# Mutating a nanobody against a Drosophila YTH domain

The binder covers a surface made mostly of loops on the YTH domain of Drosophila melanogaster YTH domain-containing protein 1. A nonpolar patch of leucine, proline and alanine lies alongside a short stretch of strand and more polar loops bearing asparagines and charged side chains.

Target sequence: TRFFLIKSNNSDNVQLSKNKSVWATLPQNDANLNQAFKEARNVLLIFSVNESGKFAGFARMAAPSRRDIPQVAWVLPPSISPKALGGVIELDWICRKELSFNATLHLHNTWNEGKPVKIGRDGQEIEPKIGGELCRLF

Starting nanobody (VHH): EVKLVESGGGLVQPGGSLRLSCAASGFTFSLFTMGWYRQTPGKQRDLVADIDVLGVTYYGDSVKGRFTISRDNTKNTVYLQMNSLKPEDTAVYYCAAEDIFRPGKKYWGQGTQVTVSS

Structure prediction before any mutation:
């Protein structure tokens, strides 16, 4: 199982994801997640809203992203069209509960220079042992 | 032609604040990840902060909690609010732009000097 940190600028898009069981990210992350889906039995996405101080839940990637279905009505910055996104990623949400970063300070991501697991860019992969332990804390 | 023009640098005492601006032209600003890097003589440019087209931010370890990056797509401008400045923040600060469809190719401004000295 592989684990990826997913960052969102706002909580509305995470709620849309929980309601619609889809996600969309920028093209480079989209391509990387599709490659991980080919290589691993499960790919888990662990969500956090920027500046929230918490994780917002986690979901399993159900299939490679696809472009043959329309994007949901994401809350996007002014003048950004949905064409800036990669494909639609179908998800199976596993845990919709939040987890404070304060409860995770003992977990360090060896795949991000040993930094606390709460730290990382959108799309940062988490070392699988640490990713599994993080998911158990929810 | 891609053009990035930084402003707002200067001399400030430790503990002070500065706000940098970078005015951009020559590209579709809303499709570019925008960022600030800094460089001291003899060293490589280090990432200070960046902000992607969806507004997701990332900060270098030494500035997190003190600096805030933001963007205004209606003004084609990216900002860096620098609070609680320290002497080690002294550097030339560069605005950078990267097309989300051509990762790895960055465009750079000419830089603005920030000096933090008692």
């Amino acid at each position: 199982t592989r684990f990826f940190l997913i960052k969102s600028n706002n909580s509305d898009n995470v709620q849309l994801s929980k309601n619609k069981s889809v996600w969309a990210t920028l093209p480079q992350n989209d391509a990387n997640l599709n490659q991980a889906f080919k290589e691993a039995r499960n790919v888990l996405l662990i969500f956090s809203v920027n500046e929230s101080g918490k994780f917002a839940g986690f979901a399993r990637m159900a299939a490679p992203s696809r472009r043959d279905i329309p994007q949901v009505a994401w809350v996007l910055p002014p003048s950004i069209s949905p064409k800036a996104l990669g494909g639609v990623i179908e998800l199976d949400w596993i845990c919709r509960k939040e987890l404070s970063f304060n409860a995770t300070l003992h977990l360090h991501n060896t795949w991000n220079e040993g930094k606390p697991v709460k730290i990382g860019r959108d799309g940062q992969e988490i070392e699988p042992k640490i990713g599994g332990e993080l998911c158990r804390l929810f | 032609e891609v053009k990035l023009v930084e402003s707002g640098g200067g001399l400030v005492q430790p503990g002070g604040s500065l706000r940098l601006s970078c005015a951009a032209s020559g590209f579709t600003f809303s499709l570019f990840t925008m960022g600030w890097y800094r460089q001291t003589p003899g060293k490589q440019r280090d990432l200070v902060a960046d902000i992607d087209v969806l507004g997701v931010t990332y900060y270098g370890d030494s500035v997190k909690g003190r600096f805030t990056i933001s963007r205004d797509n209606t003004k084609n401008t990216v900002y860096l609010q620098m609070n609680s400045l320290k002497p080690e923040d002294t550097a030339v600060y560069y605005c950078a732009a990267e097309d989300i469809f051509r990762p790895g190719k960055k465009y750079w401004g000419q830089g603005t000097q920030v000096t933090v000295s008692s």

Numbering runs sequentially along each chain, without an antibody scheme. All structures and binding changes described here are computational predictions, not experimental observations.

At the start, CDR2 supplies most of the interface. Binder D52, V53 and L54 gather around target L26, binder V56 lies against target K7, S8 and N9, and binder D50 and Y58 meet target R121. CDR3 reaches the target's helical residues P27, Q28 and A84. Each variant is compared with the parent sequence, meaning the best design up to that point.

## Variant 1: T57→I/Y58→F/F101→G

T57→I/Y58→F/F101→G comes out ahead in the prediction. In CDR2, I57 hydrogen-bonds to target N50 through backbone, and F58 keeps the ring contact with target G120 and R121. In CDR3, glycine gives up the contact of F101 with target P27. Binder L54 also gains a backbone hydrogen bond to target N9. No single mutation can be credited, and all three are carried forward.

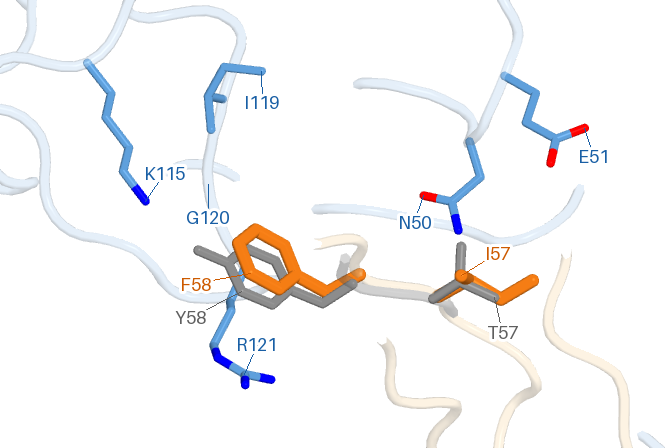
Y58→F and T57→I near target N50, E51, G120 and R121, with old side chains gray, new ones orange and target residues blue. Only one of the repeated predictions is pictured each time, with dashes for its possible hydrogen bonds; only those that persist from model to model count as bonds in the text.

## Variant 2: R102→E

R102→E leaves predicted binding about the same and is not kept. This CDR3 position has no stable contact with the target as either arginine or glutamate, which probably explains why reversing its charge matters little.

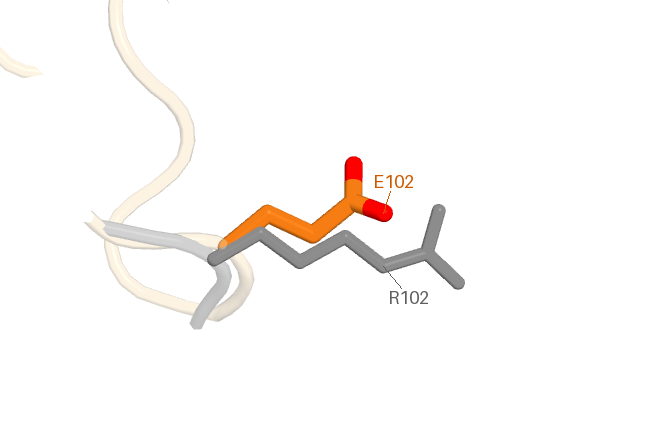
R102→E, with no target residue near enough to draw.

## Variant 3: I57→T

I57→T gives a slight predicted gain and joins the parent sequence. The restored threonine keeps the backbone hydrogen bond to target N50 and adds a further bond to that residue. A small hydroxyl side chain plausibly suits this polar loop a little better than isoleucine does.

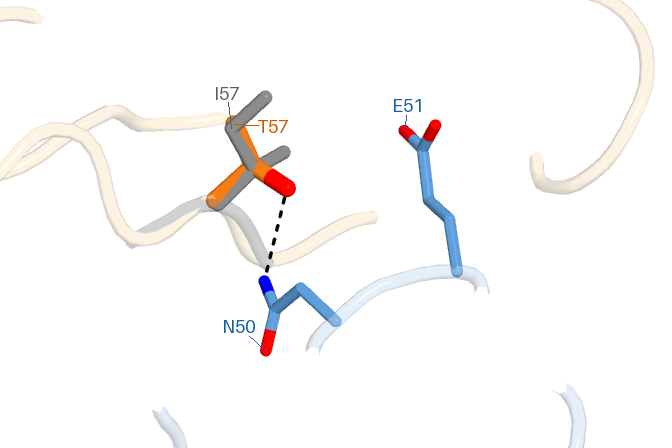
I57→T beside target N50 and E51.

## Variant 4: L54→F

L54→F is predicted to weaken binding greatly and is dropped. In the parent sequence, this CDR2 leucine rests against target L26 and L85 and makes a backbone hydrogen bond to target N9. The variant cannot be placed reliably on the target. Phenylalanine is also nonpolar, so its larger, flatter shape may be the difficulty.

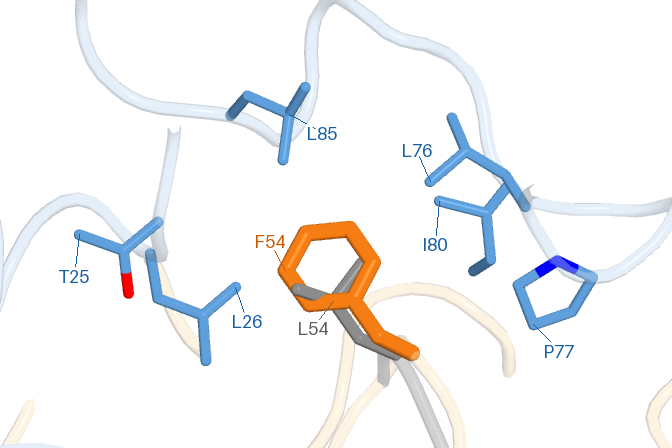
L54→F among target L26, L76, P77, I80 and L85.

## Variant 5: I100→L/G101→L

I100→L/G101→L ranks far worse, so the parent sequence stands. Before mutation, binder I100 only grazes target A84 and G101 has no lasting contact; afterwards the binding geometry is uncertain. Such sparse contacts do not explain the loss, although an altered CDR3 conformation could.

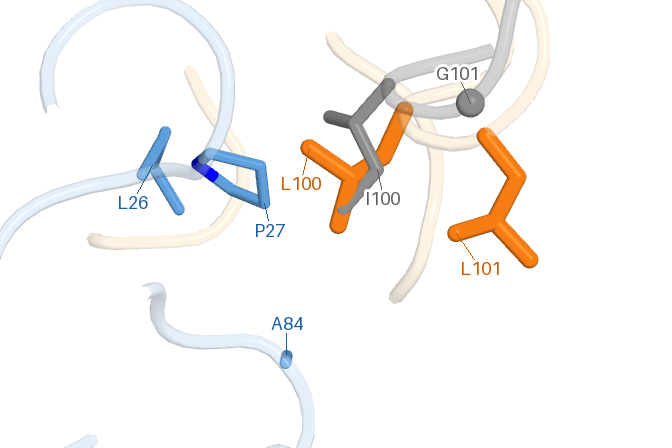
I100→L and G101→L near target L26, P27 and A84.

## Variant 6: D52→F/V56→E/F58→G

D52→F/V56→E/F58→G brings a large predicted loss and is discarded. These CDR2 positions normally touch target L26, the K7–S8 strand and G120–R121, respectively. No dependable complex emerges. Removing the ring at 58, charging position 56 and enlarging position 52 could each contribute.

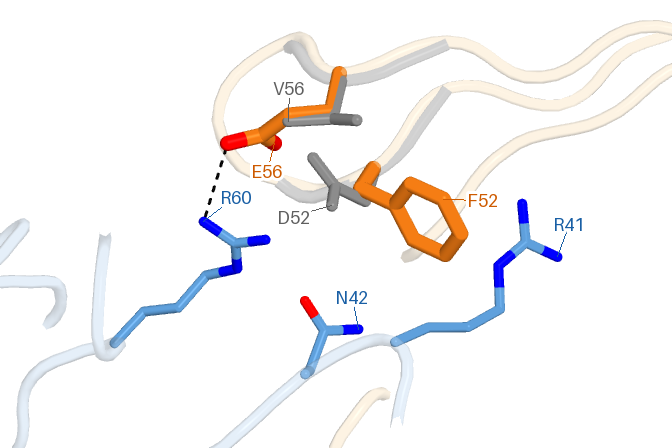
V56→E and D52→F near target R41, N42 and R60, with the old binder overlaid on the new pose.

## Variant 7: D50→L/L54→E/V56→Q

D50→L/L54→E/V56→Q falls far behind in the prediction and is set aside. Leucine cannot reproduce the salt bridge from binder D50 to target R121, while the nonpolar side chains facing target L26, L85, K7 and S8 become charged or polar. The new placement is unreliable, and these effects cannot be separated.

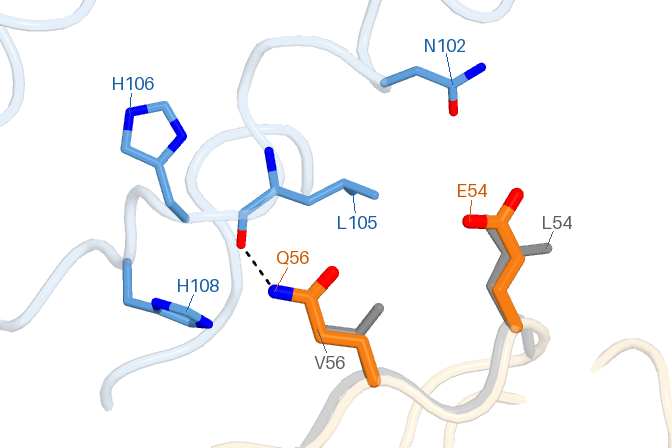
V56→Q and L54→E near target N102, L105, H106 and H108, with the old binder superimposed on the new pose.

## Variant 8: P103→N

P103→N is predicted to impair binding severely, so proline stays. In the parent sequence, this CDR3 residue sits against target Q28 in a helix; with asparagine, no clear binding mode appears. Proline restricts the backbone, so it may hold the loop in shape as well as provide contact surface.

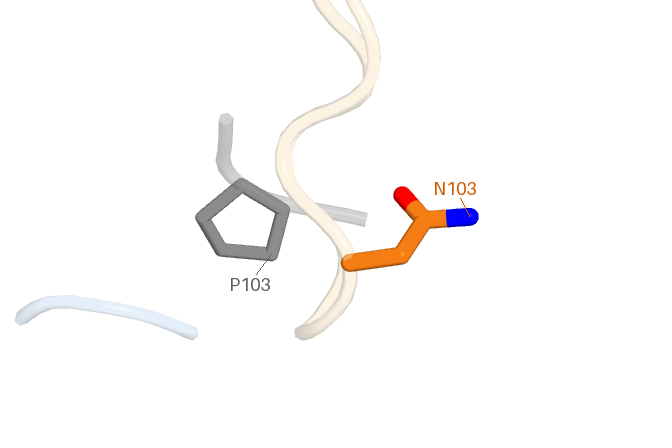
P103→N, with the old binder overlaid on the new pose and no target residue close enough to show.

## Variant 9: D52→M

D52→M ranks far worse and is not retained. Binder D52 touches target L26 but also lies near the like-charged target D122, so a neutral replacement might seem helpful. Yet the methionine variant has no well-defined placement. The contacts leave this unexplained; perhaps the short, polar aspartate supports the CDR2 turn.

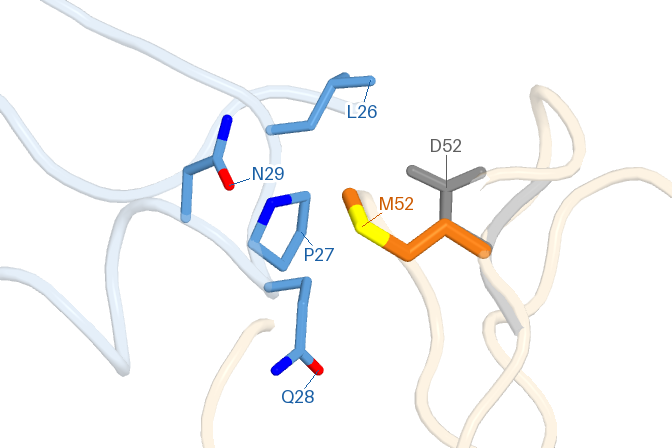
D52→M near target L26, P27, Q28 and N29, with the old binder laid over the new pose.

## Variant 10: T57→Y

T57→Y comes out about level in the prediction, and threonine remains. Tyrosine trades the hydrogen bonds to target N50 for packing against N50 and E51 and a hydrogen bond to E51. Elsewhere, binder N73 gains a bond to target S79, while binder L54 loses its bond to target N9. The exchanges appear to balance.

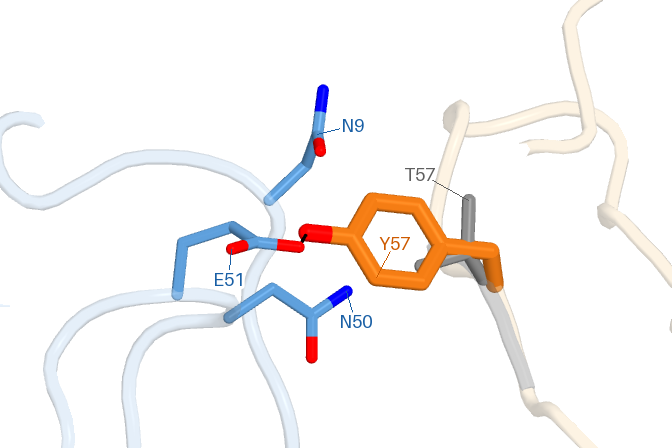
T57→Y beside target N9, N50 and E51.

## Variant 11: T57→I/I100→L

T57→I/I100→L ranks about the same and is not adopted. I57 retains only the backbone hydrogen bond to target N50, while L100 exchanges a marginal contact with target A84 for packing against L26 and P27. Since leucine is tolerated at 100 here, G101→L, alone or in combination, is the likelier source of the loss in variant 5.

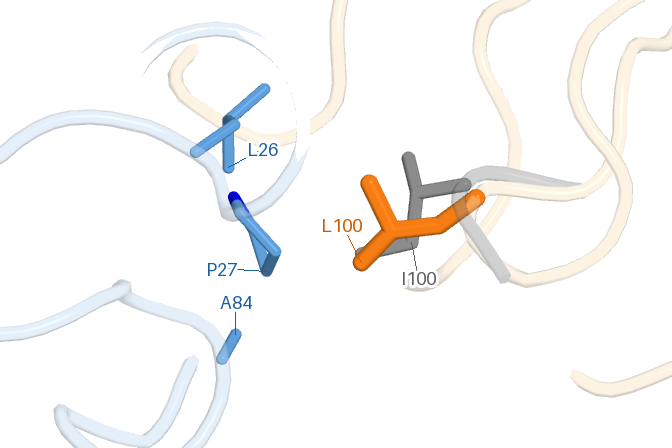
I100→L near target L26, P27 and A84.

## Variant 12: T57→I/I100→L/R102→E

T57→I/I100→L/R102→E produces a slight predicted loss and is dropped. I57 loses its position's hydrogen bonds to target N50, L100 only skims target P27 and A84, and E102 stays unengaged. New hydrogen bonds from binder G55 to target N50 and from binder Y59 to target E51 may partly compensate.

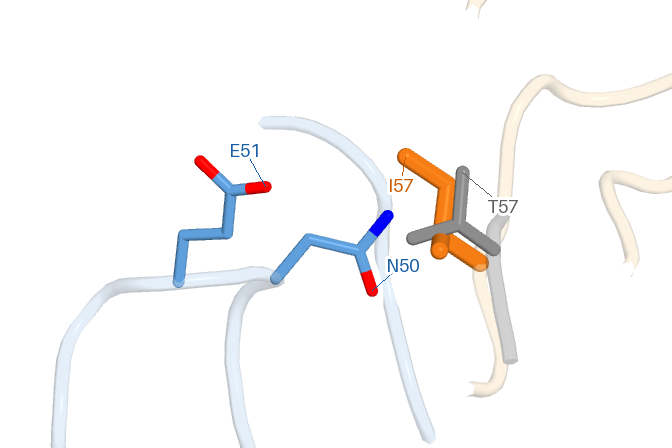
T57→I next to target N50 and E51.

## Variant 13: V56→A/I100→V

V56→A/I100→V is predicted to weaken binding sharply and is discarded. Both side chains shrink, and the complex becomes uncertain. Binder V56 covers target K7 and S8, whereas I100 hardly reaches target A84, so lost packing on the strand is the more plausible cause, though it is not isolated.

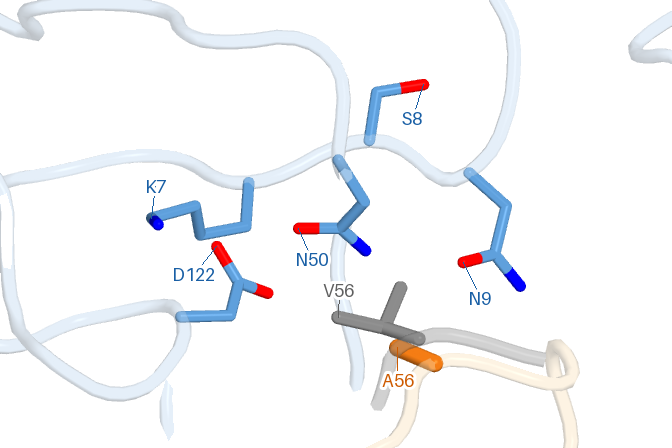
V56→A near target K7, S8, N9, N50 and D122.

## Variant 14: D50→F/F58→R

With D50→F/F58→R, the design ranks far worse, and the parent sequence is unchanged. Both original residues engage target R121, through a salt bridge and ring packing respectively. The mutations remove the acid and introduce a positive charge that might repel R121, but the modelled arrangement is too doubtful to confirm this.

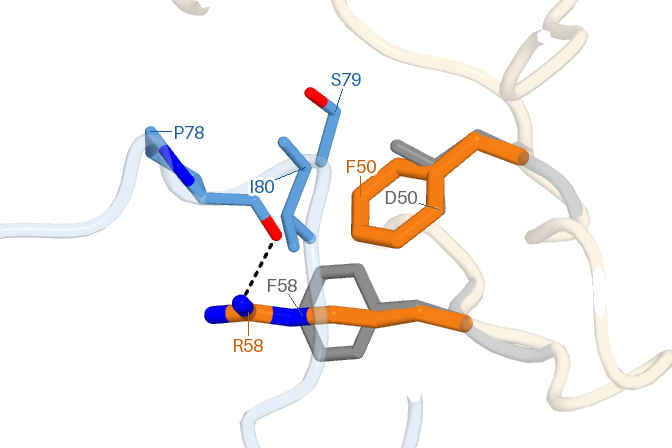
D50→F and F58→R near target P78, S79 and I80, with the old binder overlaid on the new pose.

## Variant 15: D52→Y/Y59→R/I100→F

D52→Y/Y59→R/I100→F comes out far behind in the prediction and is not kept. No trustworthy placement is found. In the parent sequence, Y59 and I100 only brush target E51 and A84, while D52 lies against target L26. Given the result of D52→M, losing the aspartate may be enough to account for this.

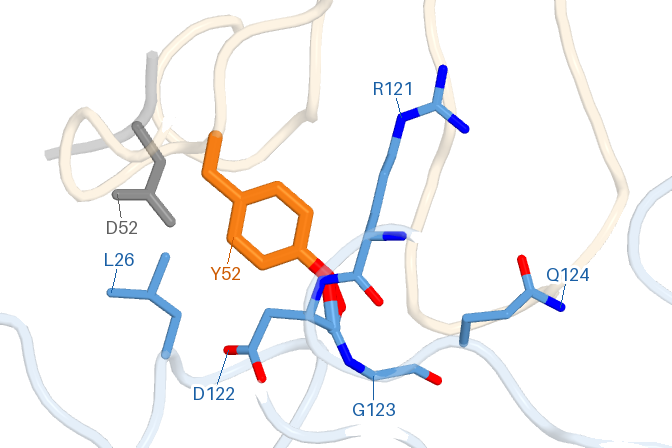
D52→Y near target L26, R121, D122 and Q124.

## Variant 16: V56→A/T57→P

V56→A/T57→P is predicted to impair binding heavily, and neither mutation is retained. Alanine offers less surface to target K7 and S8. Proline lacks both the hydroxyl and the backbone NH of threonine, which could disrupt hydrogen bonding to target N50. Without a reliable complex, both explanations remain tentative.

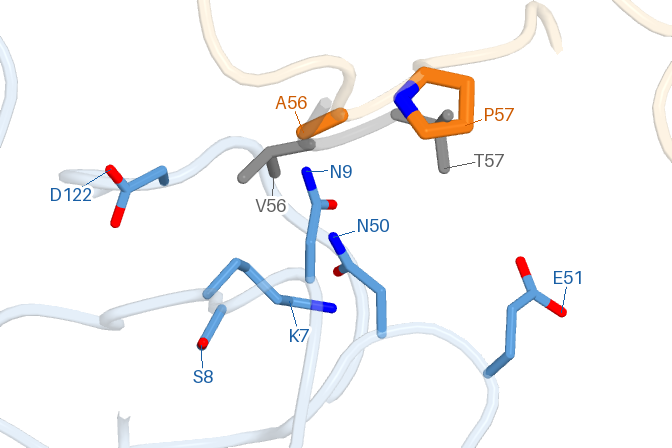
V56→A and T57→P near target K7, S8, N9, N50 and E51.

## Variant 17: V53→I/V56→Y

V53→I/V56→Y results in a large predicted loss and is set aside. Binder V53 normally contacts target L26, and V56 contacts target K7 and S8. With both enlarged, the binder finds no convincing fit, suggesting that at least one site has little spare room.

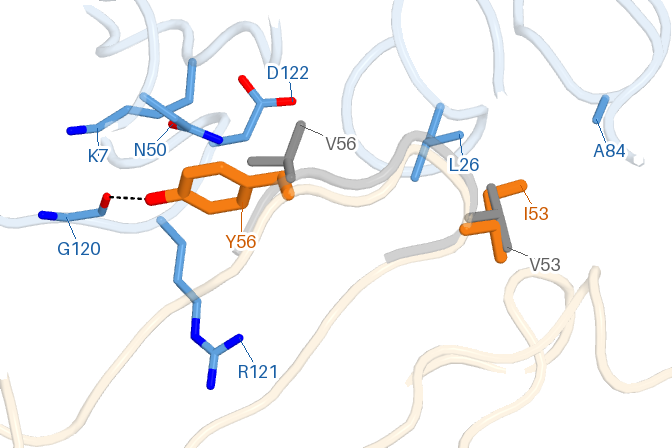
V56→Y and V53→I near target K7, L26, N50, R121 and D122.

## Variant 18: F58→Y/G101→Y

F58→Y/G101→Y is predicted to strengthen binding greatly and becomes the parent sequence. Y58 keeps the packing on target G120 and R121, extends it to I119 and hydrogen-bonds to K115. Y101 lies against target P27, where glycine offered no contact; aromatic rings often pair well with proline. Framework N73 also gains a hydrogen bond to target S79, while binder T57 loses its backbone bond to target N50. Either tyrosine, or both, may drive the gain.

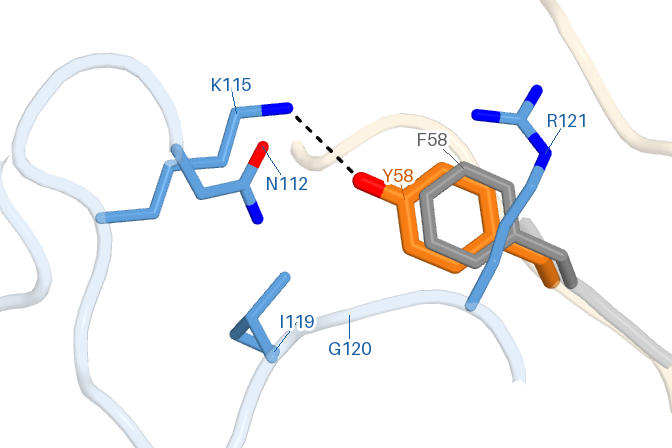
F58→Y among target N112, K115, I119, G120 and R121.

## Variant 19: Y58→F

Y58→F ranks worse, so tyrosine is kept. The ring still meets target G120 and R121, but the K115 hydrogen bond and I119 contact disappear. Binder L54 and V56 also lose interactions with target K7, S8 and N9, although CDR3 gains some with target K83 and A84. This single mutation suggests that the hydroxyl helps seat CDR2, at least when Y101 is present.

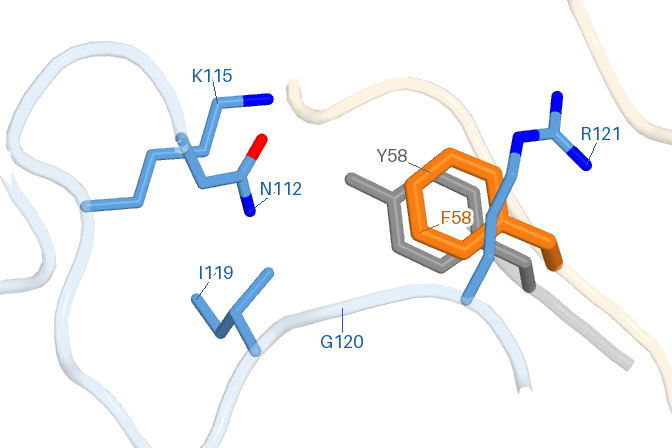
Y58→F among target N112, K115, I119, G120 and R121.

## The resulting design: F101→Y

The best design overall is variant 18: EVKLVESGGGLVQPGGSLRLSCAASGFTFSLFTMGWYRQTPGKQRDLVADIDVLGVTYYGDSVKGRFTISRDNTKNTVYLQMNSLKPEDTAVYYCAAEDIYRPGKKYWGQGTQVTVSS

It ranks far better than the starting nanobody, and its interface is predicted with moderate confidence. Positions 57 and 58 have returned to their original residues, leaving F101→Y as the only net mutation. Both phenylalanine and tyrosine contact target P27, so that contact alone does not explain the gain. The added hydroxyl may favor a subtly different seating, consistent with the new hydrogen bonds that other binder residues make to target N9, E51, S79 and K115.

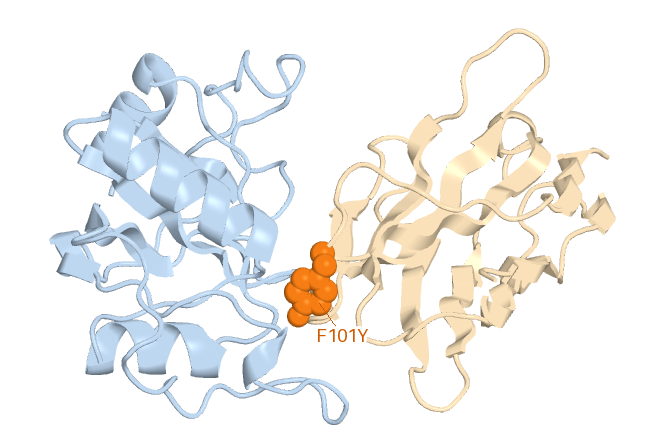
The whole final complex, with the target pale blue, the binder pale orange and the F101→Y side chain as orange spheres.

## What this target wants from a binder

The predictions favor an interface carried by CDR2. Toward the target loop bearing K115 and R121, they favor an acid at binder position 50 and tyrosine at 58, combining a salt bridge, ring packing and a hydrogen bond. Around target L26, L85 and the K7–N9 segment, they favor modest aliphatic side chains at V53, L54 and V56, together with aspartate at 52. The evidence for positions 50, 53 and 56 comes only from combined mutations.

In CDR3, the predictions favor tyrosine at 101 and proline at 103, facing target P27 and Q28. Binder position 57 accepts threonine, tyrosine or, at a slight cost, isoleucine; 100 accepts isoleucine or leucine; and 102 tolerates either charge.

The clearest mutations to avoid are L54→F, D52→M and P103→N, each a large predicted loss on its own. Combinations that replace D50 or V56, remove the ring at 58, or put proline at 57 or leucine at 101 are also disfavored.